Design review of a minibinder against a DUF3788 domain-containing protein

The target was a DUF3788 domain-containing protein from Bacillota.

Target sequence: MEDKKQLFRDKNVKPTEQLIAESLGEGYVIYQRFIETLENEGISLMDWRYYQDGKAWLSKGEYKWTTTRGTNKVKPIFWLSMWEDFFKVSFHFSEKVRTQLLSLPISEETKETILKAPTNGTKMKFFSVIFDVANDVPLLDIYQIAEFRKHSI

Starting minibinder sequence: MTLEELEKEGEGYLNDFFELYKKREGKNEETDKIHKEFLKKQRKELKEFLEKNGKITRKDLYKELIKLLEGYAEIYNTWLFGIFKFYLDYDYN

A model of the two together, with the target as the first chain:
Amino acid sequence: MEDKKQLFRDKNVKPTEQLIAESLGEGYVIYQRFIETLENEGISLMDWRYYQDGKAWLSKGEYKWTTTRGTNKVKPIFWLSMWEDFFKVSFHFSEKVRTQLLSLPISEETKETILKAPTNGTKMKFFSVIFDVANDVPLLDIYQIAEFRKHSI
Amino acid sequence: MTLEELEKEGEGYLNDFFELYKKREGKNEETDKIHKEFLKKQRKELKEFLEKNGKITRKDLYKELIKLLEGYAEIYNTWLFGIFKFYLDYDYN
């Protein structure tokens, strides 16, 4: 995975399901399972958008809810990017929740990643937790973190 | 918070945004100039907002910061703005 390149970097070529399937190969079934599982948990994958600051098309997983006062809300849960034969799931958290995230029932490998994640910013302090998904091994940790994100910043 | 403290906090968020964006773009003389000019403009607008409105809350500050950065994000299509908007919207301190 270290030598593989990010795909969908041409601003004039919007991703399609066919391009996603070609990009992921046998990993496409894992991607489909991932999307279906998230949809059942109320997280929808948004239409692809080209971002200038990464020079790539990304999709965003969003969670929608209604407050006790009746206001409809939405928050980003993760961003998704396509790479040669795998996809990345990227979470971005406030530094304020790092300790709580470490207490989740997730693998020691994922806890080590969270511990070592550098802090970005001086006023708005955040860190990133990024998964490379080529098989179903990281999915349980991803689902735990996504659920946590629904209820935290 | 005093006006000075609010101004300092607001400038800090603007600096964070542009420093992180610059880091993602890499070194580029034209881009650096554009970012410096935009940051200068946004700091001026922030200061004018604070002077005009006197007694504001941190939530009011965060709403103004989102507004100031949104114009930049519309031009440059940044995911970094999405992160900043979410964080500032949820009033975590």
């Amino acid at each position: 995975m270290e030598d593989k390149k990010q795909l969908f970097r041409d601003k004039n070529v919007k991703p399609t399901e066919q391009l996603i399937a070609e990009s992921l190969g046998e990993g496409y079934v894992i991607y489909q399972r991932f999307i279906e599982t998230l949809e059942n948990e109320g997280i929808s994958l948004m239409d692809w958008r080209y971002y200038q600051d990464g020079k790539a098309w990304l999709s965003k997983g969003e969670y929608k809810w209604t407050t006790t006062r009746g206001t409809n809300k939405v928050k980003p849960i993760f961003w998704l990017s396509m790479w040669e034969d795998f996809f990345k799931v990227s979470f971005h958290f406030s530094e304020k929740v790092r300790t709580q995230l470490l207490s989740l029932p997730i693998s020691e490998e994922t806890k080590e990643t969270i511990l070592k994640a550098p802090t970005n910013g001086t006023k708005m302090k955040f860190f990133s937790v990024i998964f490379d998904v080529a098989n179903d091994v990281p999915l349980l940790d991803i689902y735990q973190i996504a659920e946590f994100r629904k209820h935290s910043i | 918070m005093t006006l000075e403290e609010l101004e300092k906090e607001g400038e800090g968020y603007l600096n964070d945004f542009f420093e992180l964006y610059k880091k993602r773009e890499g070194k580029n003389e034209e881009t650096d100039k554009i970012h410096k000019e935009f940051l200068k403009k946004q700091r001026k607008e922030l200061k004018e907002f604070l002077e005009k409105n006197g007694k504001i809350t941190r939530k009011d500050l965060y709403k103004e910061l989102i507004k100031l950065l949104e114009g930049y994000a519309e031009i440059y299509n940044t995911w970094l703005f999405g992160i900043f908007k979410f964080y500032l919207d949820y009033d975590y301190n």

All structures, and the effect of every edit on binding, were predicted by computer rather than measured.

In trial 1, the binder carrying I83D was predicted to bind far worse than the reference, meaning the best design so far, here the starting sequence. I83, in the binder's helix 4, had rested against target W79 and H92, and the variant could not be placed reliably. Burying a carboxylate against those rings was probably costly.

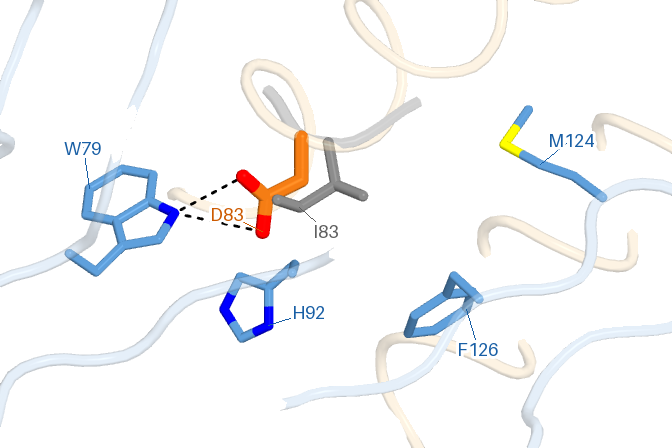
I83D beside target W79, H92, M124 and F126, with the old side chain gray, the new one orange and target residues blue. The close-ups each come from a single predicted structure, whose polar contacts are dashed; the text follows the consensus of the predictions, so the two can differ.

According to the prediction for trial 2, D16Y+Y92W made the binder much worse at holding the target. D16, in helix 1, had hydrogen-bonded to the backbone of target loop residues T122, K123 and M124, while Y92, in the binder's tail, had touched target K96 and I153. No dependable binding mode emerged. A bulky tyrosine seemed unlikely to reproduce aspartate's hold on the loop, although this trial did not separate the edits.

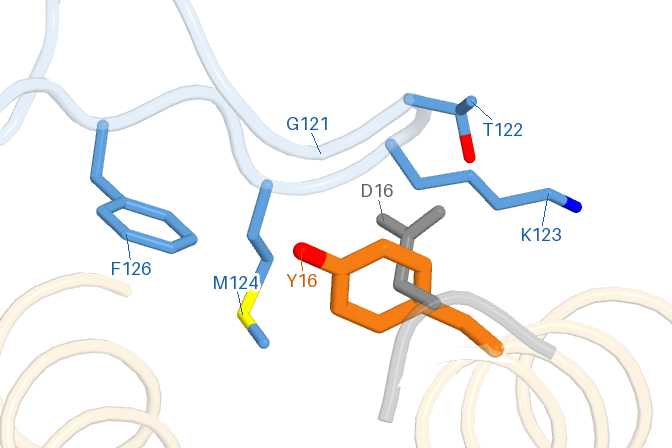
D16Y with target G121, T122, K123 and M124.

Next to the reference, the T78R+Y87M variant of trial 3 was expected to bind far worse. Binder loop residue T78 had lain against target D53, and Y87 in helix 4 against target S94, M124 and I153. The modelled complex was too uncertain to show whether the larger residue at 78, the missing ring at 87 or both were responsible.

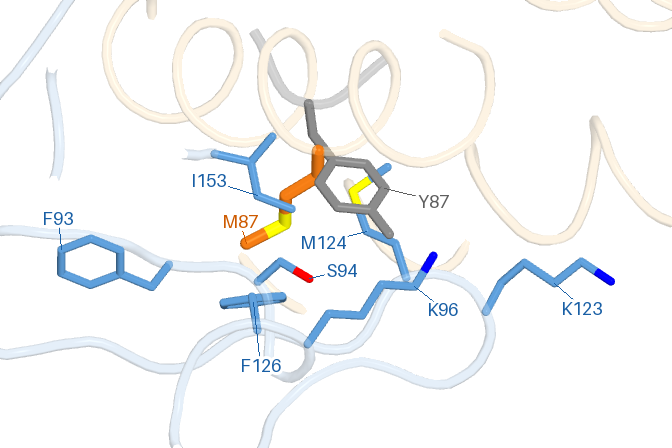
Y87M among target F93, S94, M124, F126 and I153.

Taken alone, L80H in trial 4 gave weaker predicted binding than the reference. L80, in helix 4, had hydrogen-bonded to target D53 through its backbone. Histidine also bonded to D53, but binder R24 lost its salt bridge to that residue, and binder Y87 lost contact with target I153. The polar ring may have upset the arrangement around D53.

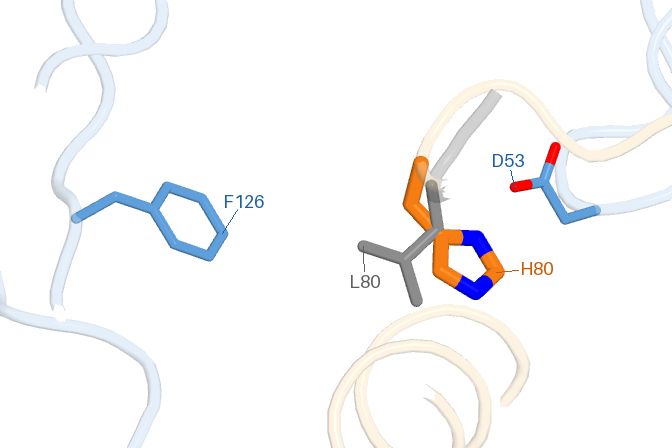
L80H near target D53 and F126.

Once L20Q+I83S was made in trial 5, the computed interaction was severely undermined. L20 in helix 1 had met target N120 and F126, and I83 had covered target W79 and H92. The variant found no convincing position on the target. Both edits replaced hydrocarbon with polar groups, so lost hydrophobic packing was a plausible cause at either site.

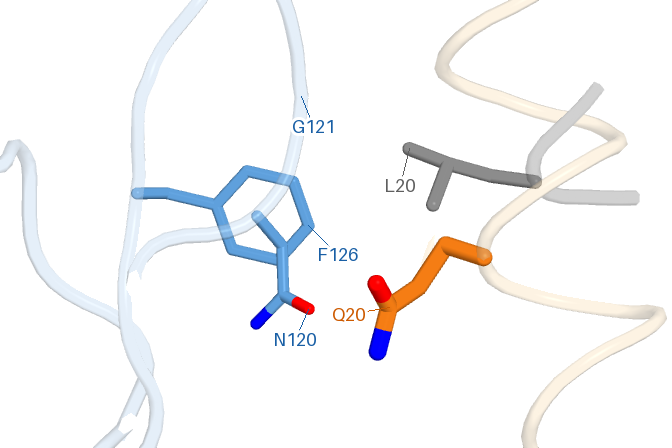
L20Q alongside target N120, G121 and F126.

The Y21F+L80Q variant of trial 6 was modelled as a much weaker binder than the reference. Both original residues had engaged target D53, Y21 by packing from helix 1 and L80 through its backbone. Removing a hydroxyl and adding an amide may have disturbed that site, but there was no trustworthy structure to confirm it.

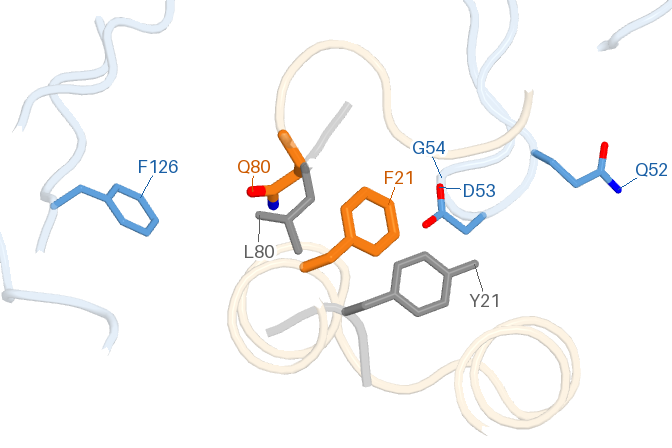
Y21F+L80Q with target Q52, D53, G54 and F126.

Carrying Y92W in trial 7, the binder was predicted to bind better, and it became the reference. Y92 had touched target K96 and I153 and made a backbone hydrogen bond to K96, whereas tryptophan had no consistent partner. Binder E25 gained contact with target D53 and a hydrogen bond to the G54 backbone. Meanwhile, binder N77 lost its bonds to target R49 and Y50, and binder Y90 left target W65. These exchanges did not clearly explain the gain, but the result pointed to D16Y as the harmful edit in trial 2.

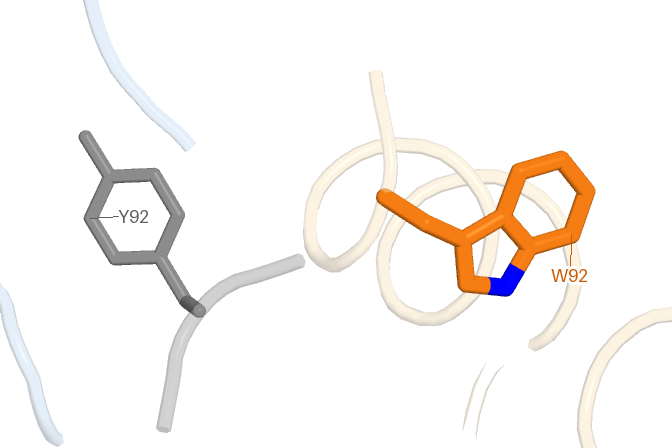
Y92W, with the old binder overlaid on the new pose and no target residue near enough to draw.

According to the prediction for trial 8, Y87I made the binder far worse at holding the target. In the new reference, Y87 had nestled among target F93, S94, M124 and F126 and hydrogen-bonded to the backbone of H92, F93 and S94. Isoleucine kept no lasting contact, and the binder sat differently. Its short, beta-branched side chain probably lacked the reach for this site.

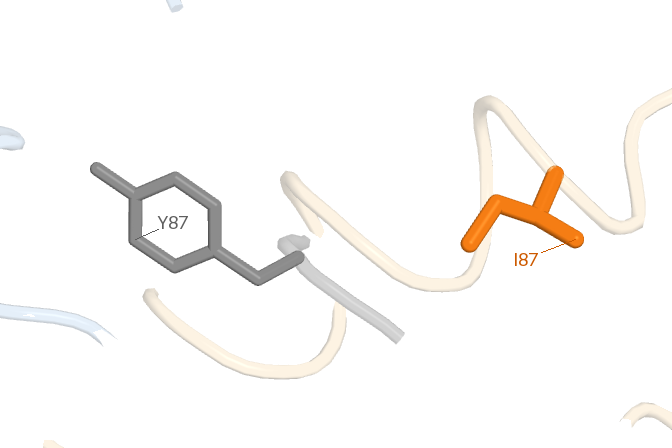
Y87I, with the old binder superimposed on the new pose and no target residue within drawing distance.

Next to the reference, F84R+F86Y in trial 9 was predicted to bind much more weakly. From helix 4, F84 had leaned on target M124, and F86 on target K75, P76, R149 and I153. The variant's placement was unresolved. Either a charge beside methionine or an extra hydroxyl on a closely packed ring could have been unfavorable.

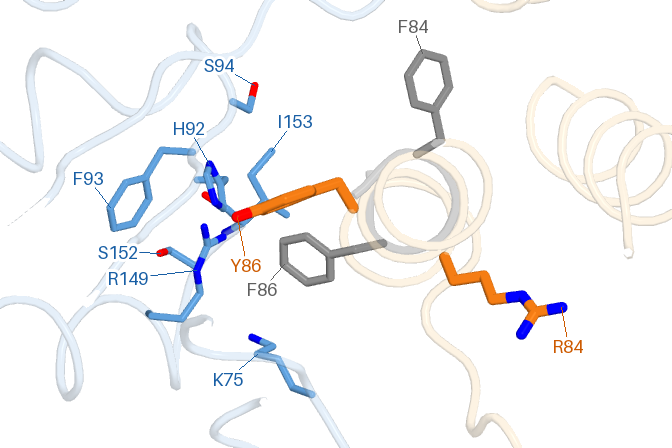
F84R+F86Y laid onto the earlier design's pose, with target K75, H92, S94, R149 and I153.

Taken alone, W79V in trial 10 was expected to tighten binding, and it joined Y92W in the reference. The tryptophan in helix 4 had contacted target Y51, L58, W79 and H92. Valine retained target Y51 and W79, along with the backbone hydrogen bond to D53. Binder N77 regained its bond to target R49, while binder Y21 and E25 parted from D53 and E25 from G54. The smaller residue may have let the helix settle more comfortably, despite touching less of the target.

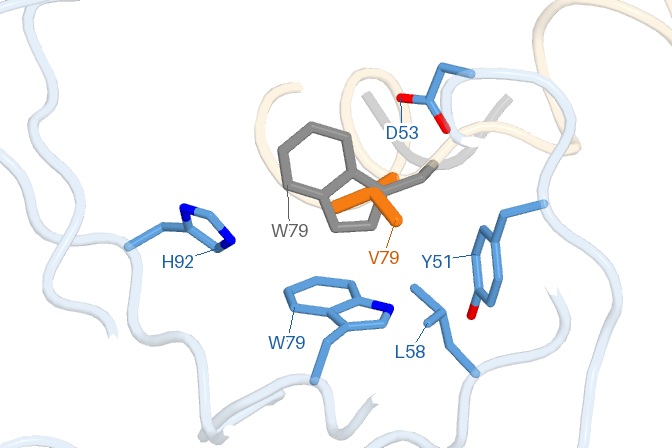
Binder edit W79V facing target Y51, D53, L58, W79 and H92.

Once L20I was made in trial 11, the predicted interaction was greatly weakened. Isoleucine still touched target F126 but no longer N120, and the binder adopted another pose. Because the two side chains are isomers, the likely issue was shape: branching nearer the backbone changes packing and suits a helix less well.

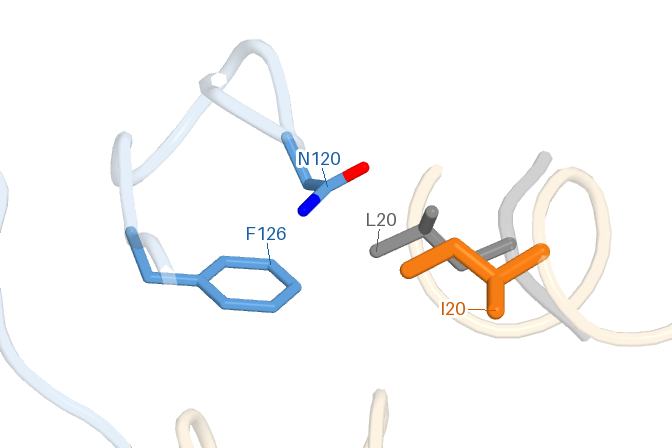
L20I beside target N120 and F126.

The Y87F variant of trial 12 was about equal to the reference in predicted binding and was not kept. In this reference, Y87 touched only target M124, while phenylalanine also reached F93, S94 and F126. Among other shifts, binder Y76 met target Q52 and binder E9 left target K123. The hydroxyl appeared dispensable in this background, and the broader packing brought no net benefit.

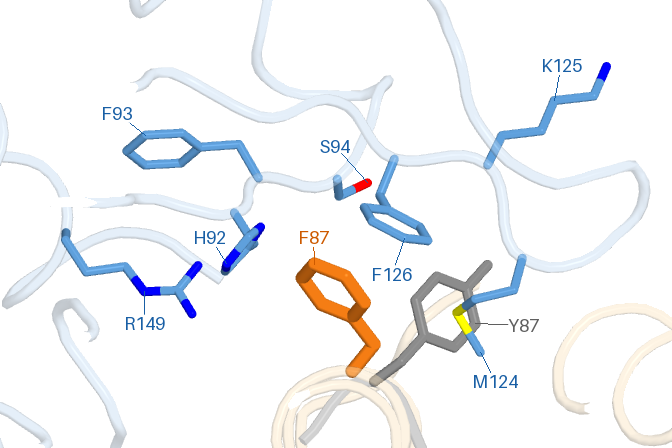
Y87F surrounded by target H92, F93, S94, M124 and F126.

Carrying Y21L+W92Y in trial 13, the binder was computed to bind much like the reference, which stayed unchanged. Y21 had no regular target partner by then, and leucine only grazed D53. W92 had come to contact target S94 and I153 and bond through its backbone to K96, whereas tyrosine merely brushed K96, K123 and M124. Tryptophan's earlier advantage may have depended on the background, or Y21L may have offset its loss.

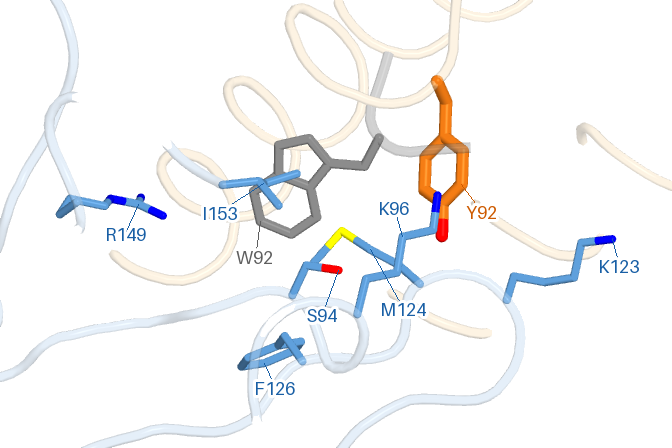
W92Y with target S94, K96, K123, M124 and I153.

According to the prediction for trial 14, Y13E left the binder far less able to hold the target. Y13 in helix 1 had spanned target K123 and M124, but glutamate met only K123. Binder D16 also stopped packing against target T122, and binder W92 lost its bond to target K96. New contacts at binder E25 and N77 did not compensate. The target loop seemed to need a broad aromatic surface here more than a charge opposite to its lysine.

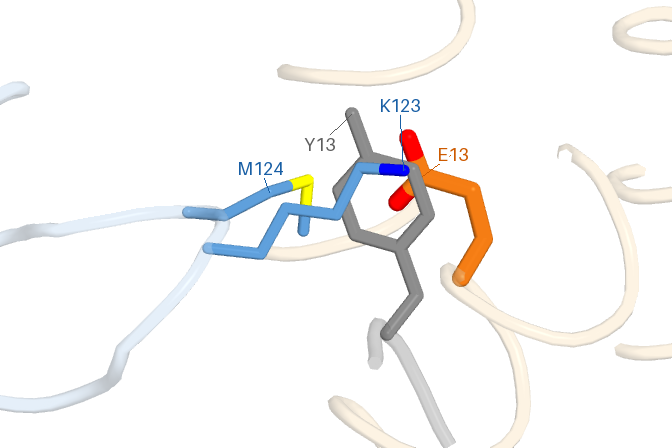
Y13E next to target K123 and M124.

Against the reference, the Y87R+N93H variant of trial 15 was predicted to bind better, and both edits were carried forward. Arginine kept the contact with target M124, added S94 and hydrogen-bonded to the K125 backbone. At the binder's C-terminus, N93 had skimmed target K96, and histidine made no persistent contact. Binder W92 lost its S94 contact and K96 bond, while binder E25 returned to target D53. Arginine's long stem and hydrogen-bonding tip offered a plausible explanation, but neither edit was tested alone.

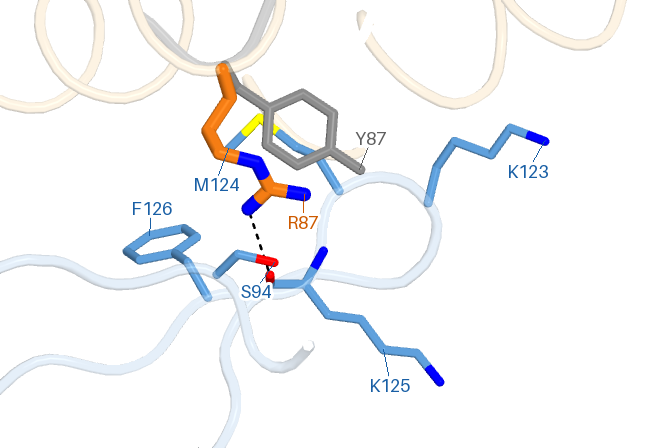
Y87R among target S94, K123, M124, K125 and F126.

Taken alone, D16T in trial 16 was expected to bind less tightly than the reference and was set aside. Aspartate had hydrogen-bonded to the backbone of target T122, K123 and M124. Threonine kept only the K123 bond and contact with G121, and a new contact between binder L88 and target M124 did not make up the difference. A neutral hydroxyl probably could not hold the loop as a carboxylate did.

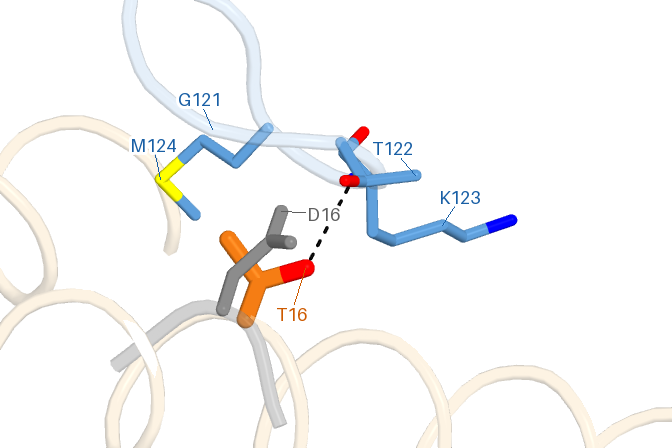
D16T against target G121, T122, K123 and M124.

The best design overall was that of trial 15, carrying W79V+Y87R+Y92W+N93H. Its predicted binding was far better than the start's, and its interface was modelled with confidence.

Final sequence: MTLEELEKEGEGYLNDFFELYKKREGKNEETDKIHKEFLKKQRKELKEFLEKNGKITRKDLYKELIKLLEGYAEIYNTVLFGIFKFRLDYDWH

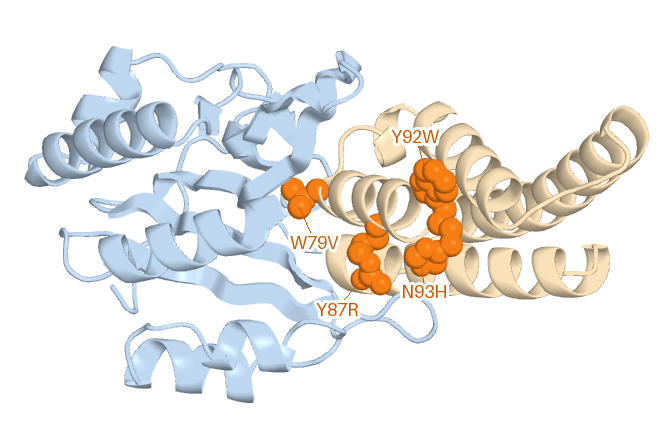
The whole final complex, with the target pale blue, the binder pale orange and side chains that differ from the start as orange spheres.

Overall, the predictions favored a binder that held the target loop from N120 to K125 together with the region around target D53. On binder helix 1, they preferred an aromatic residue at 13 against K123 and M124, aspartate at 16 for the loop backbone, and leucine at 20 against N120 and F126. Target D53 was held by a salt bridge from binder R24 and by the backbones of 79 and 80, where valine and leucine fared best. Along helix 4, the favored designs kept hydrophobic I83, F84 and F86, although the phenylalanines were only changed together. Position 87 accepted an aromatic ring or, alongside N93H, an arginine reaching the target backbone. Evidence for particular side chains at 21, 92 and 93 was weaker.

The predictions argued against acidic residues at 13 or 83, threonine or tyrosine at 16, isoleucine at 20 or 87, and histidine at 80. They tended to favor side chains whose shape suited the site over those that simply touched more of the target.